# Side-chain changes in a minibinder against cytokinin riboside 5'-monophosphate phosphoribohydrolase

The binder covered a patch of cytokinin riboside 5'-monophosphate phosphoribohydrolase made up of an exposed strand edge, adjoining loops and short stretches of helix. This 65-residue minibinder laid its first strand along that edge and set two helices beside it.

Target sequence: MRIAVFLGSSPGLSTHQTATAQLGRAIAEAGHAIVYGGAGVGLMGVLADAALSAGGDVVGVLPRNLFSREVGHTGLSTLELVDTMHERKARMAELADAFVALPGGTGTLDELIEIITWSQLGLHAKPVALYDVDDFWAPLLALLDHMVASGYVSASARSALLVASGPPELLDLLR

Starting binder sequence: RKVEVVLRRRDRPRDAVYTITPEQLQEAKAAVARAARIRGDLSPEEFERRFRSLHPDSYEEERRQ

Here is the predicted structure of the unmutated complex.
């Protein structure tokens, strides 16, 4: 399958980098492909390097105006250049069979929340998971639970969001 | 060895596809960076023109999947 990964353009904590590299290798070793934002910085670079070093297929989706920035590993299987950030998100979703969010900033959160909302609206039925490195996502899960209790998010929508803390658990949940 | 570079064009039914080496990809990045420093962000047409001029023999068109 192709797994879309949303993750930080910053390096984050060292434990985030280690977990990202381990996951990238595990996805590649399981015979799955990665779809990601195409940049070579932060956790995005860590993921792509680890997957490619393990012999995996990596597809990057990158806006044209960022093309002059260094692409991560030059061994990408495919680099798709799109016109806008909106097209980047739409194309990543189109290519993917499943979605995973690793630690990141507001751009990662934007991508994640959009895909969760599309699932709630019935625009896709693909699995969406959090890769919860050292409880990074605990504040988001608490906020979503608050939204459920307040009547804004259904219990079924909340329960559809998968959470994993290691590569074997994650890959099993995405089956 | 080679990278498949796909230029998705929102106003077109077909993509421009280039199968190029990592070295050719680095050359394209450098050329676009030089142009952007001089002129600012390239229009989609200017971007494609420069990219195609660097890789004329690798150009193909494919239908969207």
């Amino acid at each position: 399958m192709r797994i879309a990964v949303f993750l930080g353009s910053s390096p984050g904590l060292s434990t985030h980098q280690t977990a990202t590299a381990q996951l990238g290798r595990a996805i590649a070793e399981a015979g799955h492909a990665i779809v990601y934002g195409g940049a070579g910085v932060g956790l995005m670079g860590v993921l792509a390097d680890a997957a490619l070093s393990a012999g995996g297929d990596v597809v990057g989706v990158l806006p044209r105006n960022l093309f002059s920035r260094e692409v991560g590993h030059t061994g990408l299987s495919t680099l798709e250049l799109v016109d806008t950030m909106h097209e980047r998100k739409a194309r990543m979703a189109e290519l993917a069979d499943a979605f995973v969010a690793l630690p990141g900033g507001t751009g990662t959160l934007d991508e994640l929340i959009e895909i969760i909302t599309w699932s709630q609206l019935g625009l896709h039925a693909k699995p969406v998971a959090l890769y919860d490195v050292d409880d990074f996502w605990a504040p988001l899960l608490a906020l979503l639970d608050h939204m459920v209790a307040s009547g804004y998010v259904s219990a079924s929508a909340r329960s559809a969001l998968l959470v994993a803390s290691g590569p074997p658990e994650l890959l099993d949940l995405l089956r | 060895r080679k990278v498949e570079v796909v230029l998705r064009r929102r106003d077109r039914p077909r993509d421009a596809v280039y199968t190029i080496t990592p070295e050719q990809l680095q050359e394209a990045k450098a050329a676009v960076a030089r142009a952007a420093r001089i002129r600012g962000d390239l229009s989609p047409e200017e971007f494609e023109r420069r990219f195609r001029s660097l890789h004329p023999d690798s150009y193909e068109e494919e239908r969207r999947q």

All structures and binding changes described here came from computational prediction, and none was observed experimentally. Each candidate was made from the best design so far, called the parent, and compared with it.

## 1. L7A/P22Q

In the starting binder, strand residue L7 packed against target L81, and P22, in the first helix, rested on target T74. The L7A/P22Q form was predicted to perform far worse than the parent and had no reliable docked position. Shortening the leucine may have removed nonpolar support from the strand, but the proline change could also have been responsible.

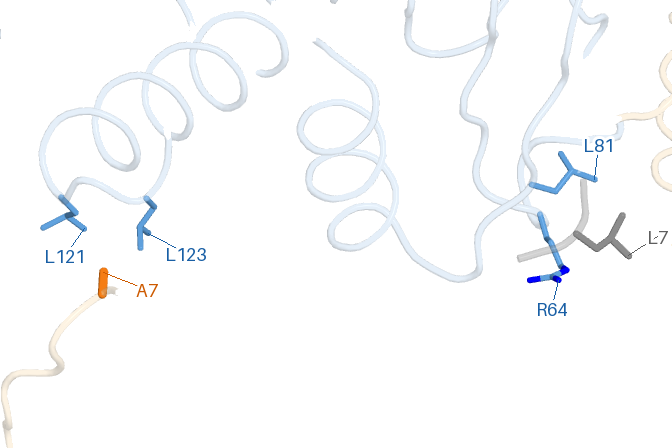
L7A laid onto the parent's pose near target R64, L81, L121 and L123, with the old side chain gray, the new one orange and target residues blue. Each close-up shows one of several predicted models, with close polar atoms joined by dashes; the text goes by what most predictions agree on, which may be fewer bonds.

## 2. V3F

Binder V3, near the start of the strand, only grazed target T74, L76, S77 and L79. With V3F, the binder was expected to bind much less tightly. The model could not place it with confidence, suggesting that the valine's light contacts did not mean there was room for an aromatic ring.

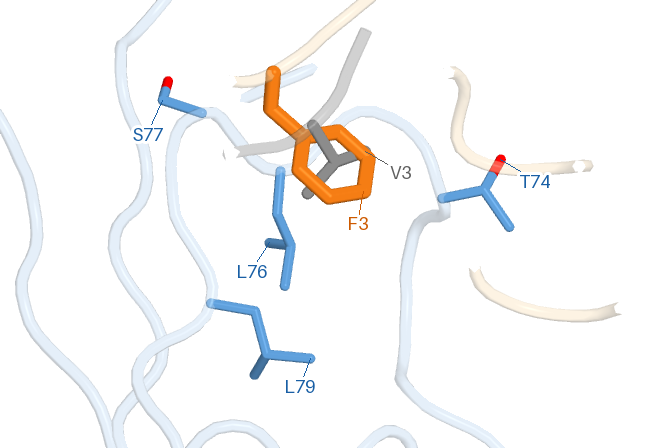
V3F laid onto the parent's pose, with target T74, L76, S77 and L79.

## 3. R9S

R9, in the loop after the binder's strand, made no lasting contact with the target. The prediction was that the R9S mutant should bind far more avidly, and it became the parent.

The serine merely brushed target R64 and D83, but its neighbors gained contacts. Binder R8 formed a salt bridge with target E80, while binder R10 added a backbone hydrogen bond to D83 and a salt bridge with E87. Binder V5 and A28 lost their packing on L81 and F67, respectively. Removing a bulky positive residue from a run of arginines probably let the others settle against the target's acidic groups.

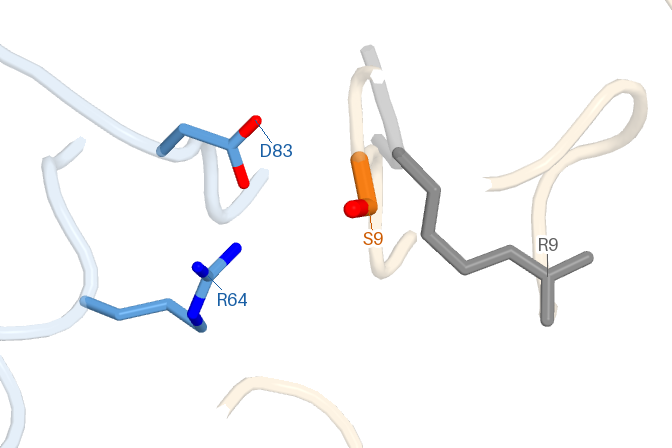
R9S beside target R64 and D83.

## 4. K29A

In the new parent, K29 of the first helix lay against target F67, E70 and T74 and hydrogen-bonded to the backbone of E70 and G72. When K29A was assessed, the modelled binder underperformed the parent. Alanine kept only the F67 contact, apparently lacking both the reach and the polar tip to engage the target loop.

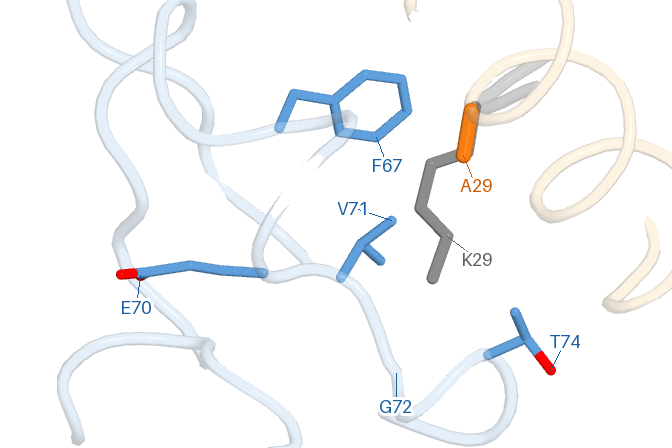
K29A with target F67, E70, V71, G72 and T74.

## 5. E4A

Binder E4 paired through its backbone with target S77 and L79 and packed against T78. The E4A change weakened predicted binding. The backbone hydrogen bonds survived, but the T78 contact disappeared, so the glutamate side chain seemed to contribute something beyond the strand pairing.

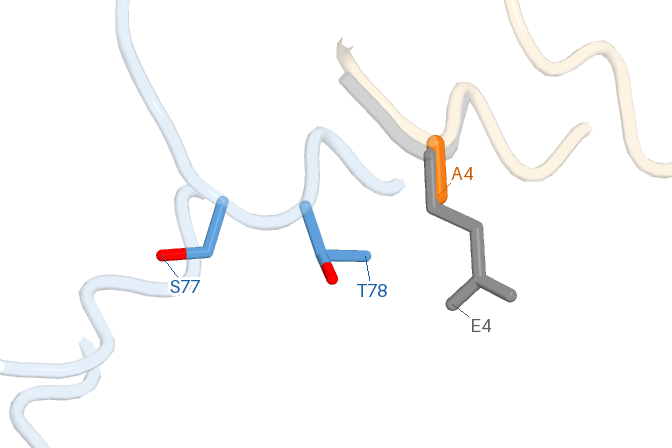
E4A beside target S77 and T78.

## 6. L7K

Binder L7 still packed against target L81. Predicted binding under L7K was severely impaired, and no trustworthy complex emerged. Lysine is long enough to replace leucine, but its charge is costly in nonpolar surroundings. Together with candidate 1, this suggested a need for a substantial hydrophobic side chain here.

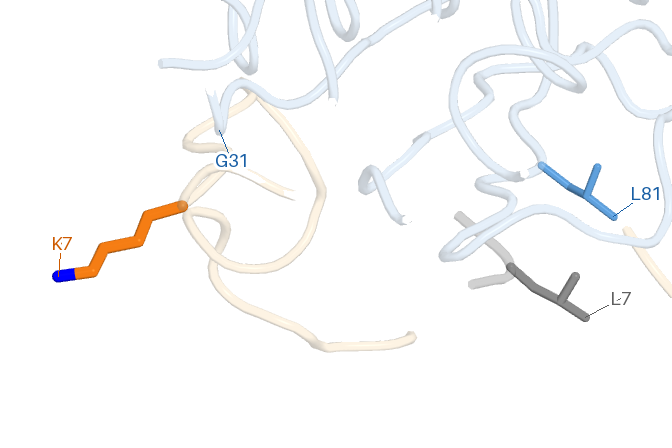
L7K laid onto the parent's pose, with target G31 and L81.

## 7. L25V/A30N

In the binder's first helix, L25 touched target F67 and T74, whereas A30 had no regular partner. The L25V/A30N form performed on a par with the parent in the prediction and was not carried forward. Valine kept both contacts, and asparagine just skimmed target E70. Binder R8 lost its backbone hydrogen bond to R64, while V3 and V5 gained packing on L76 and L81, respectively. The small gains and losses may have balanced.

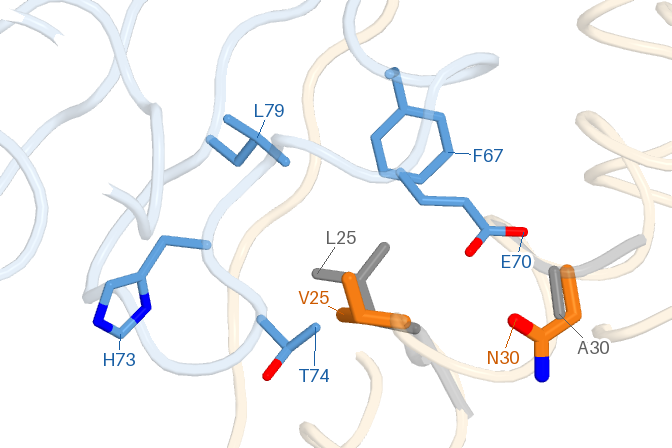
L25V/A30N with target F67, E70, H73, T74 and L79.

## 8. A33P/F51Y

Binder A33, in the first helix, packed against target E70, and F51, in the second, against F67. With A33P/F51Y, the binder was expected to bind far less tightly. The proline made no stable contact, and the tyrosine hardly reached F67. Proline lacks the amide hydrogen needed within a helix, and tyrosine brought a hydroxyl to a nonpolar contact; either could have done the damage.

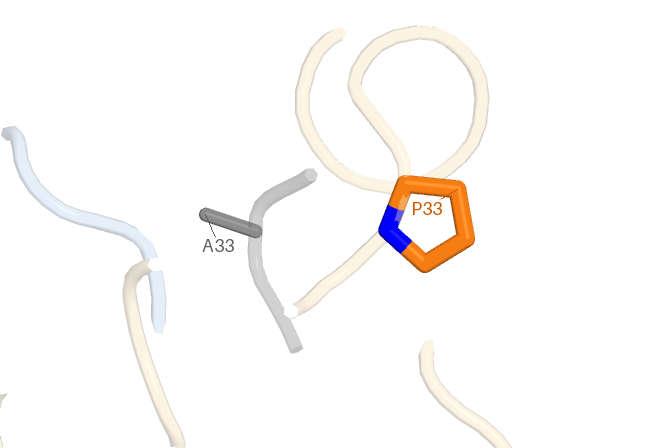
A33P with the parent laid onto the new pose and no target residue close enough to draw.

## 9. V6S/K29R

Binder V6 paired through its backbone with target L79 and L81 and lay against E80, while K29 held the loop around target E70 and G72. The V6S/K29R mutant was predicted to bind less avidly than the parent. Serine retained the valine's contacts, but arginine touched only F67, so positive charge alone did not preserve the loop contacts. Their loss was a plausible cause, although serine also favors strands less than valine does.

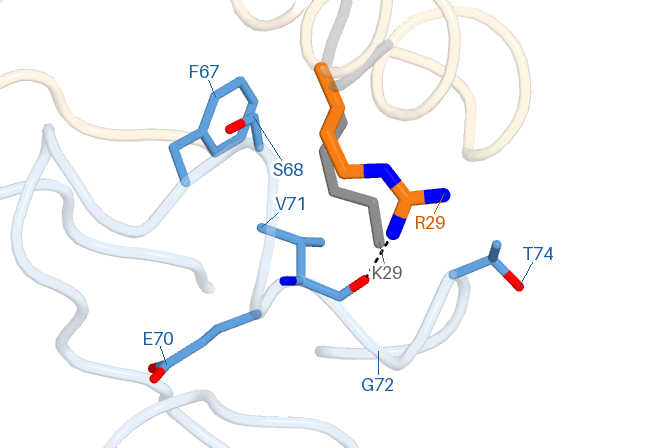
K29R with target F67, S68, E70, V71, G72 and T74.

## 10. V3F

Binder V3 packed against target G75 in the parent carrying R9S. Assessed in this background, V3F fell far below the parent in predicted binding. The ring lay on target T74 instead. Binder Q26 lost its contact with T74, and K29 lost its E70 packing and its hydrogen bond to G72. The larger side chain appeared to disturb the neighboring helix's fit on the loop.

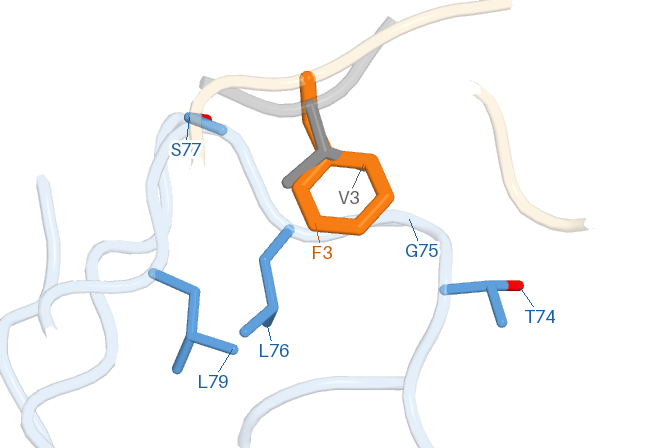
V3F with target T74, G75, L76, S77 and L79.

## 11. K29I

Binder K29 combined packing on target F67, E70 and T74 with hydrogen bonds to the loop backbone. Changing it to isoleucine weakened computed binding. I29 touched only G72, and binder A33 lost contact with E70. A branched hydrocarbon offers no side-chain hydrogen bonds, which probably made it a poor match for this loop.

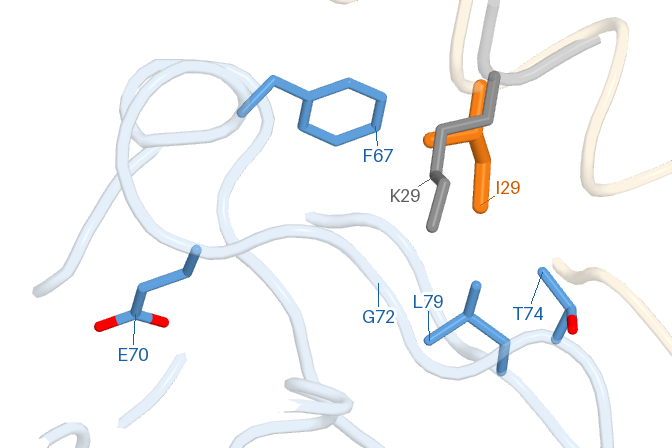
K29I with target F67, E70, G72, T74 and L79.

## 12. V3A

The parent's V3 sat against target G75. Modelled binding under V3A was greatly impaired, and the binder's placement became uncertain. With both a smaller and a larger side chain faring badly, the position seemed to require a close match to valine's size and shape.

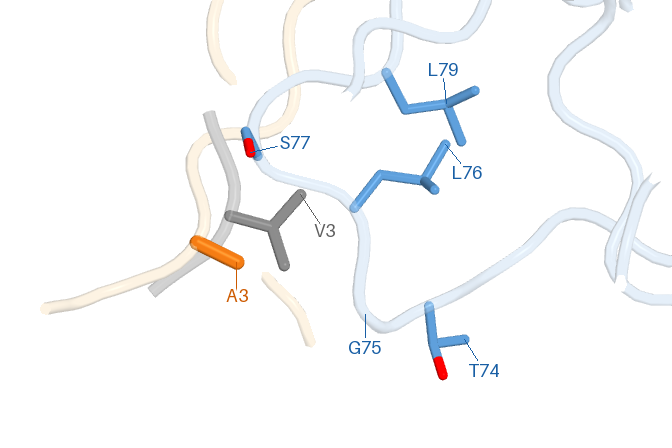
V3A with target T74, G75, L76, S77 and L79.

## 13. V6N/A33S

Binder V6 lay in the paired strand against target E80, and A33 packed against target E70. The V6N/A33S form was predicted to perform much worse than the parent. No dependable binding arrangement was found, so contacts could not explain the result. Asparagine is a poor strand former and serine favors helices less than alanine, so either change might have unsettled the binder.

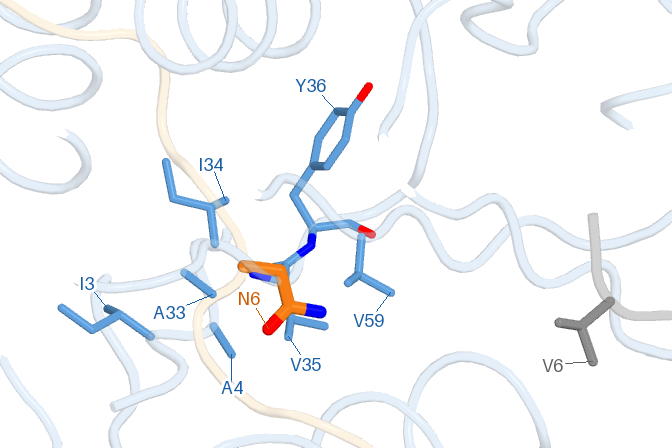
V6N laid onto the parent's pose, with target I3, A4, A33, I34, V35, Y36 and V59.

## 14. V3T/R37L

Binder V3 touched target G75, and R37, in the first helix, formed a salt bridge with target E70. With V3T/R37L, the binder was expected to bind less tightly. Threonine hydrogen-bonded to the backbone of L76 and packed against T78, while leucine had no persistent contact. Threonine's valine-like shape may explain why the decline was milder than with other changes at position 3, but its effect could not be separated from the lost salt bridge.

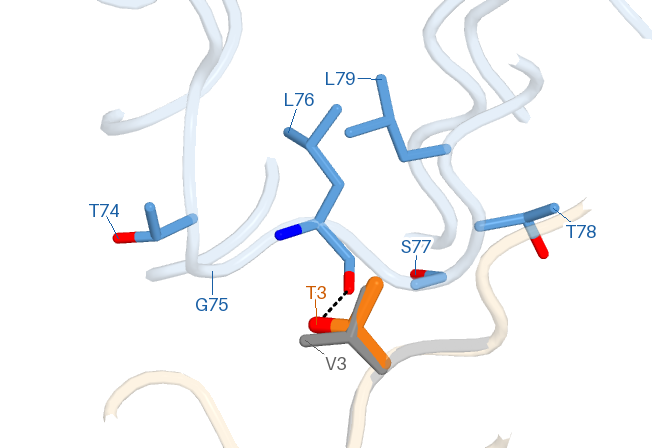
V3T with target T74, G75, L76, S77, T78 and L79.

## 15. V5L

Strand residue V5 of the binder made only glancing contact with target L79 and L81. According to the model, the V5L mutant should bind less avidly than the parent. Leucine packed against both residues, yet binder R8 lost its salt bridge with target E80. The added bulk may have shifted the strand at the expense of a more useful interaction.

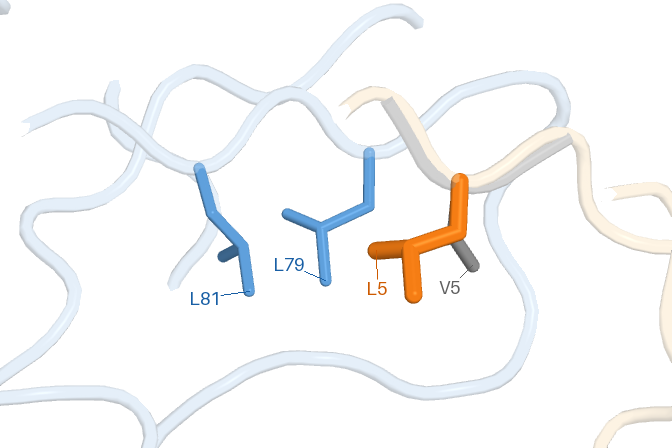
V5L beside target L79 and L81.

## 16. V6L/P22V

Binder V6 packed against target E80 within the strand pairing, and P22 lightly touched target T74. On assessment, V6L/P22V underperformed the parent in predicted binding. Leucine preserved the strand contacts and V22 packed against T74, but binder V3 left G75 and K29 left T74. The new contact may have displaced existing ones, though neither change was tested alone.

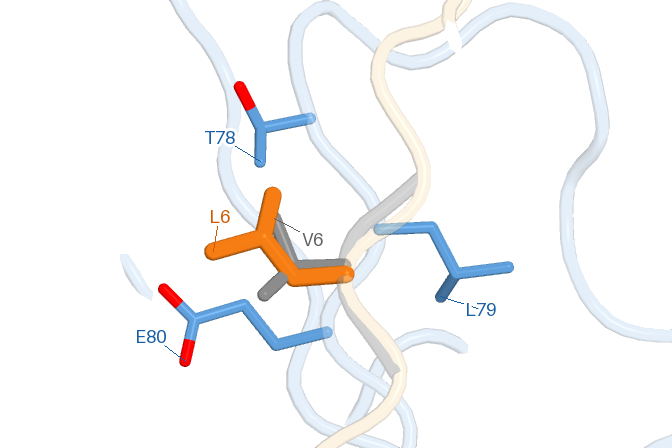
V6L with target T78, L79 and E80.

## 17. K29Q/E48D

Binder K29 hydrogen-bonded to the backbone of target E70 and G72, whereas E48, in the second helix, had no consistent target contact. The K29Q/E48D pair strengthened predicted binding, and this candidate became the parent.

Glutamine packed against F67, E70 and G72 and kept the hydrogen bond to the G72 backbone. D48 formed a salt bridge with target R64, perhaps because the shorter acid was better positioned. Binder P22 also gained contact with G75, and Q26 a hydrogen bond to T74. Either change, or both, could have accounted for the gain.

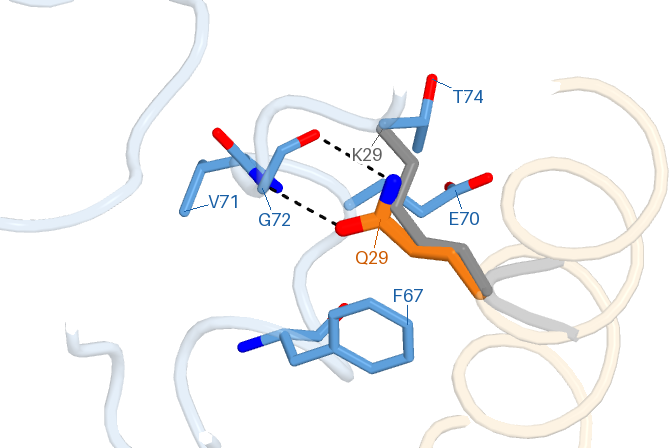
K29Q with target F67, E70, V71, G72 and T74.

## 18. Q29M

The parent's Q29 packed against target F67, E70 and G72 and hydrogen-bonded to the G72 backbone. Predicted binding under Q29M was impaired. Methionine touched F67, G72 and L79 but gave up the hydrogen bond and the E70 contact, and binder L25 lost its packing on F67. Similar length was apparently insufficient without the amide.

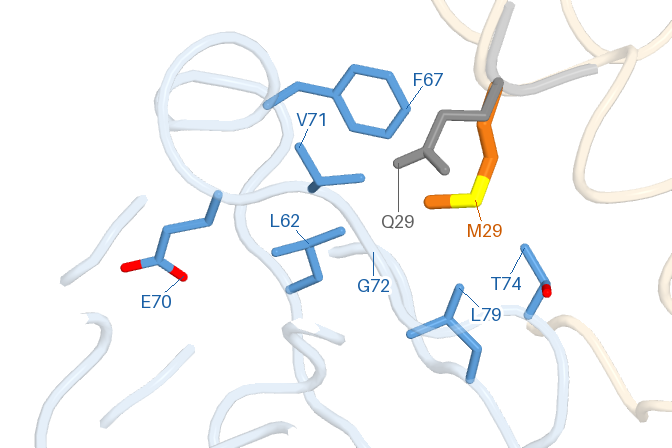
Q29M with target L62, F67, E70, V71, G72, T74 and L79.

## 19. Q29E

Binder Q29 presented a neutral amide to the loop carrying target E70 and G72. The Q29E form performed worse than the parent in the prediction. Glutamate retained packing on F67 and G72 and a hydrogen bond to the G72 backbone, but lost contact with E70. Repulsion between the two acidic side chains was a likely reason.

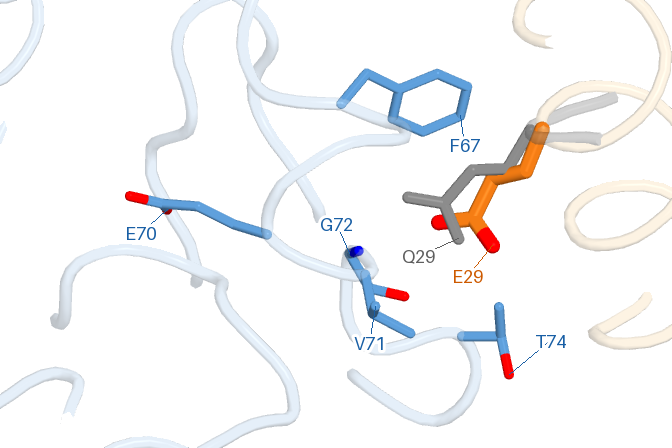
Q29E with target F67, E70, V71, G72 and T74.

## The best design and what the target favored

The best design was candidate 17, which carried R9S/K29Q/E48D. It was predicted to bind far better than the starting binder, with a confidently modelled interface.

Final binder sequence: RKVEVVLRSRDRPRDAVYTITPEQLQEAQAAVARAARIRGDLSPEEFDRRFRSLHPDSYEEERRQ

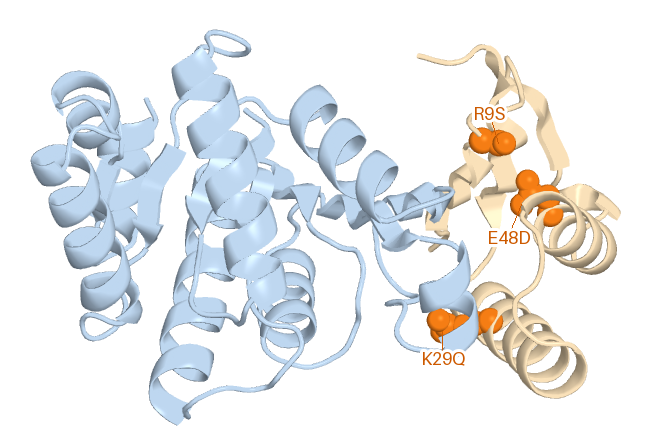
The final complex, with the target pale blue, the binder pale orange and side chains that differ from the start as orange spheres.

The predictions favored a binder strand paired through E4, V6 and R8 with target S77, L79 and L81. Along it, they preferred valine at positions 3 and 5, glutamate at 4 to reach target T78, and leucine at 7 against target L81. Valine at 6 was never bettered, although it was changed only in combination. Serine at 9 suited the flanking R8 and R10, which formed salt bridges with target E80, D83 and E87.

On the helices, binder L25, V32, F47 and F51 supplied nonpolar packing around target F67, while R37 and D48 complemented the charges of target E70 and R64. Position 29 was best served by a long polar side chain, glutamine in the final design, that both touched E70 and hydrogen-bonded to the G72 backbone. Every less favorable replacement there lost the E70 contact.

The predictions argued against alanine or an aromatic ring at binder position 3, lysine at 7, and nonpolar or acidic residues at 29. They also cautioned against proline at 33 combined with tyrosine at 51, and against added packing that came at the cost of existing contacts.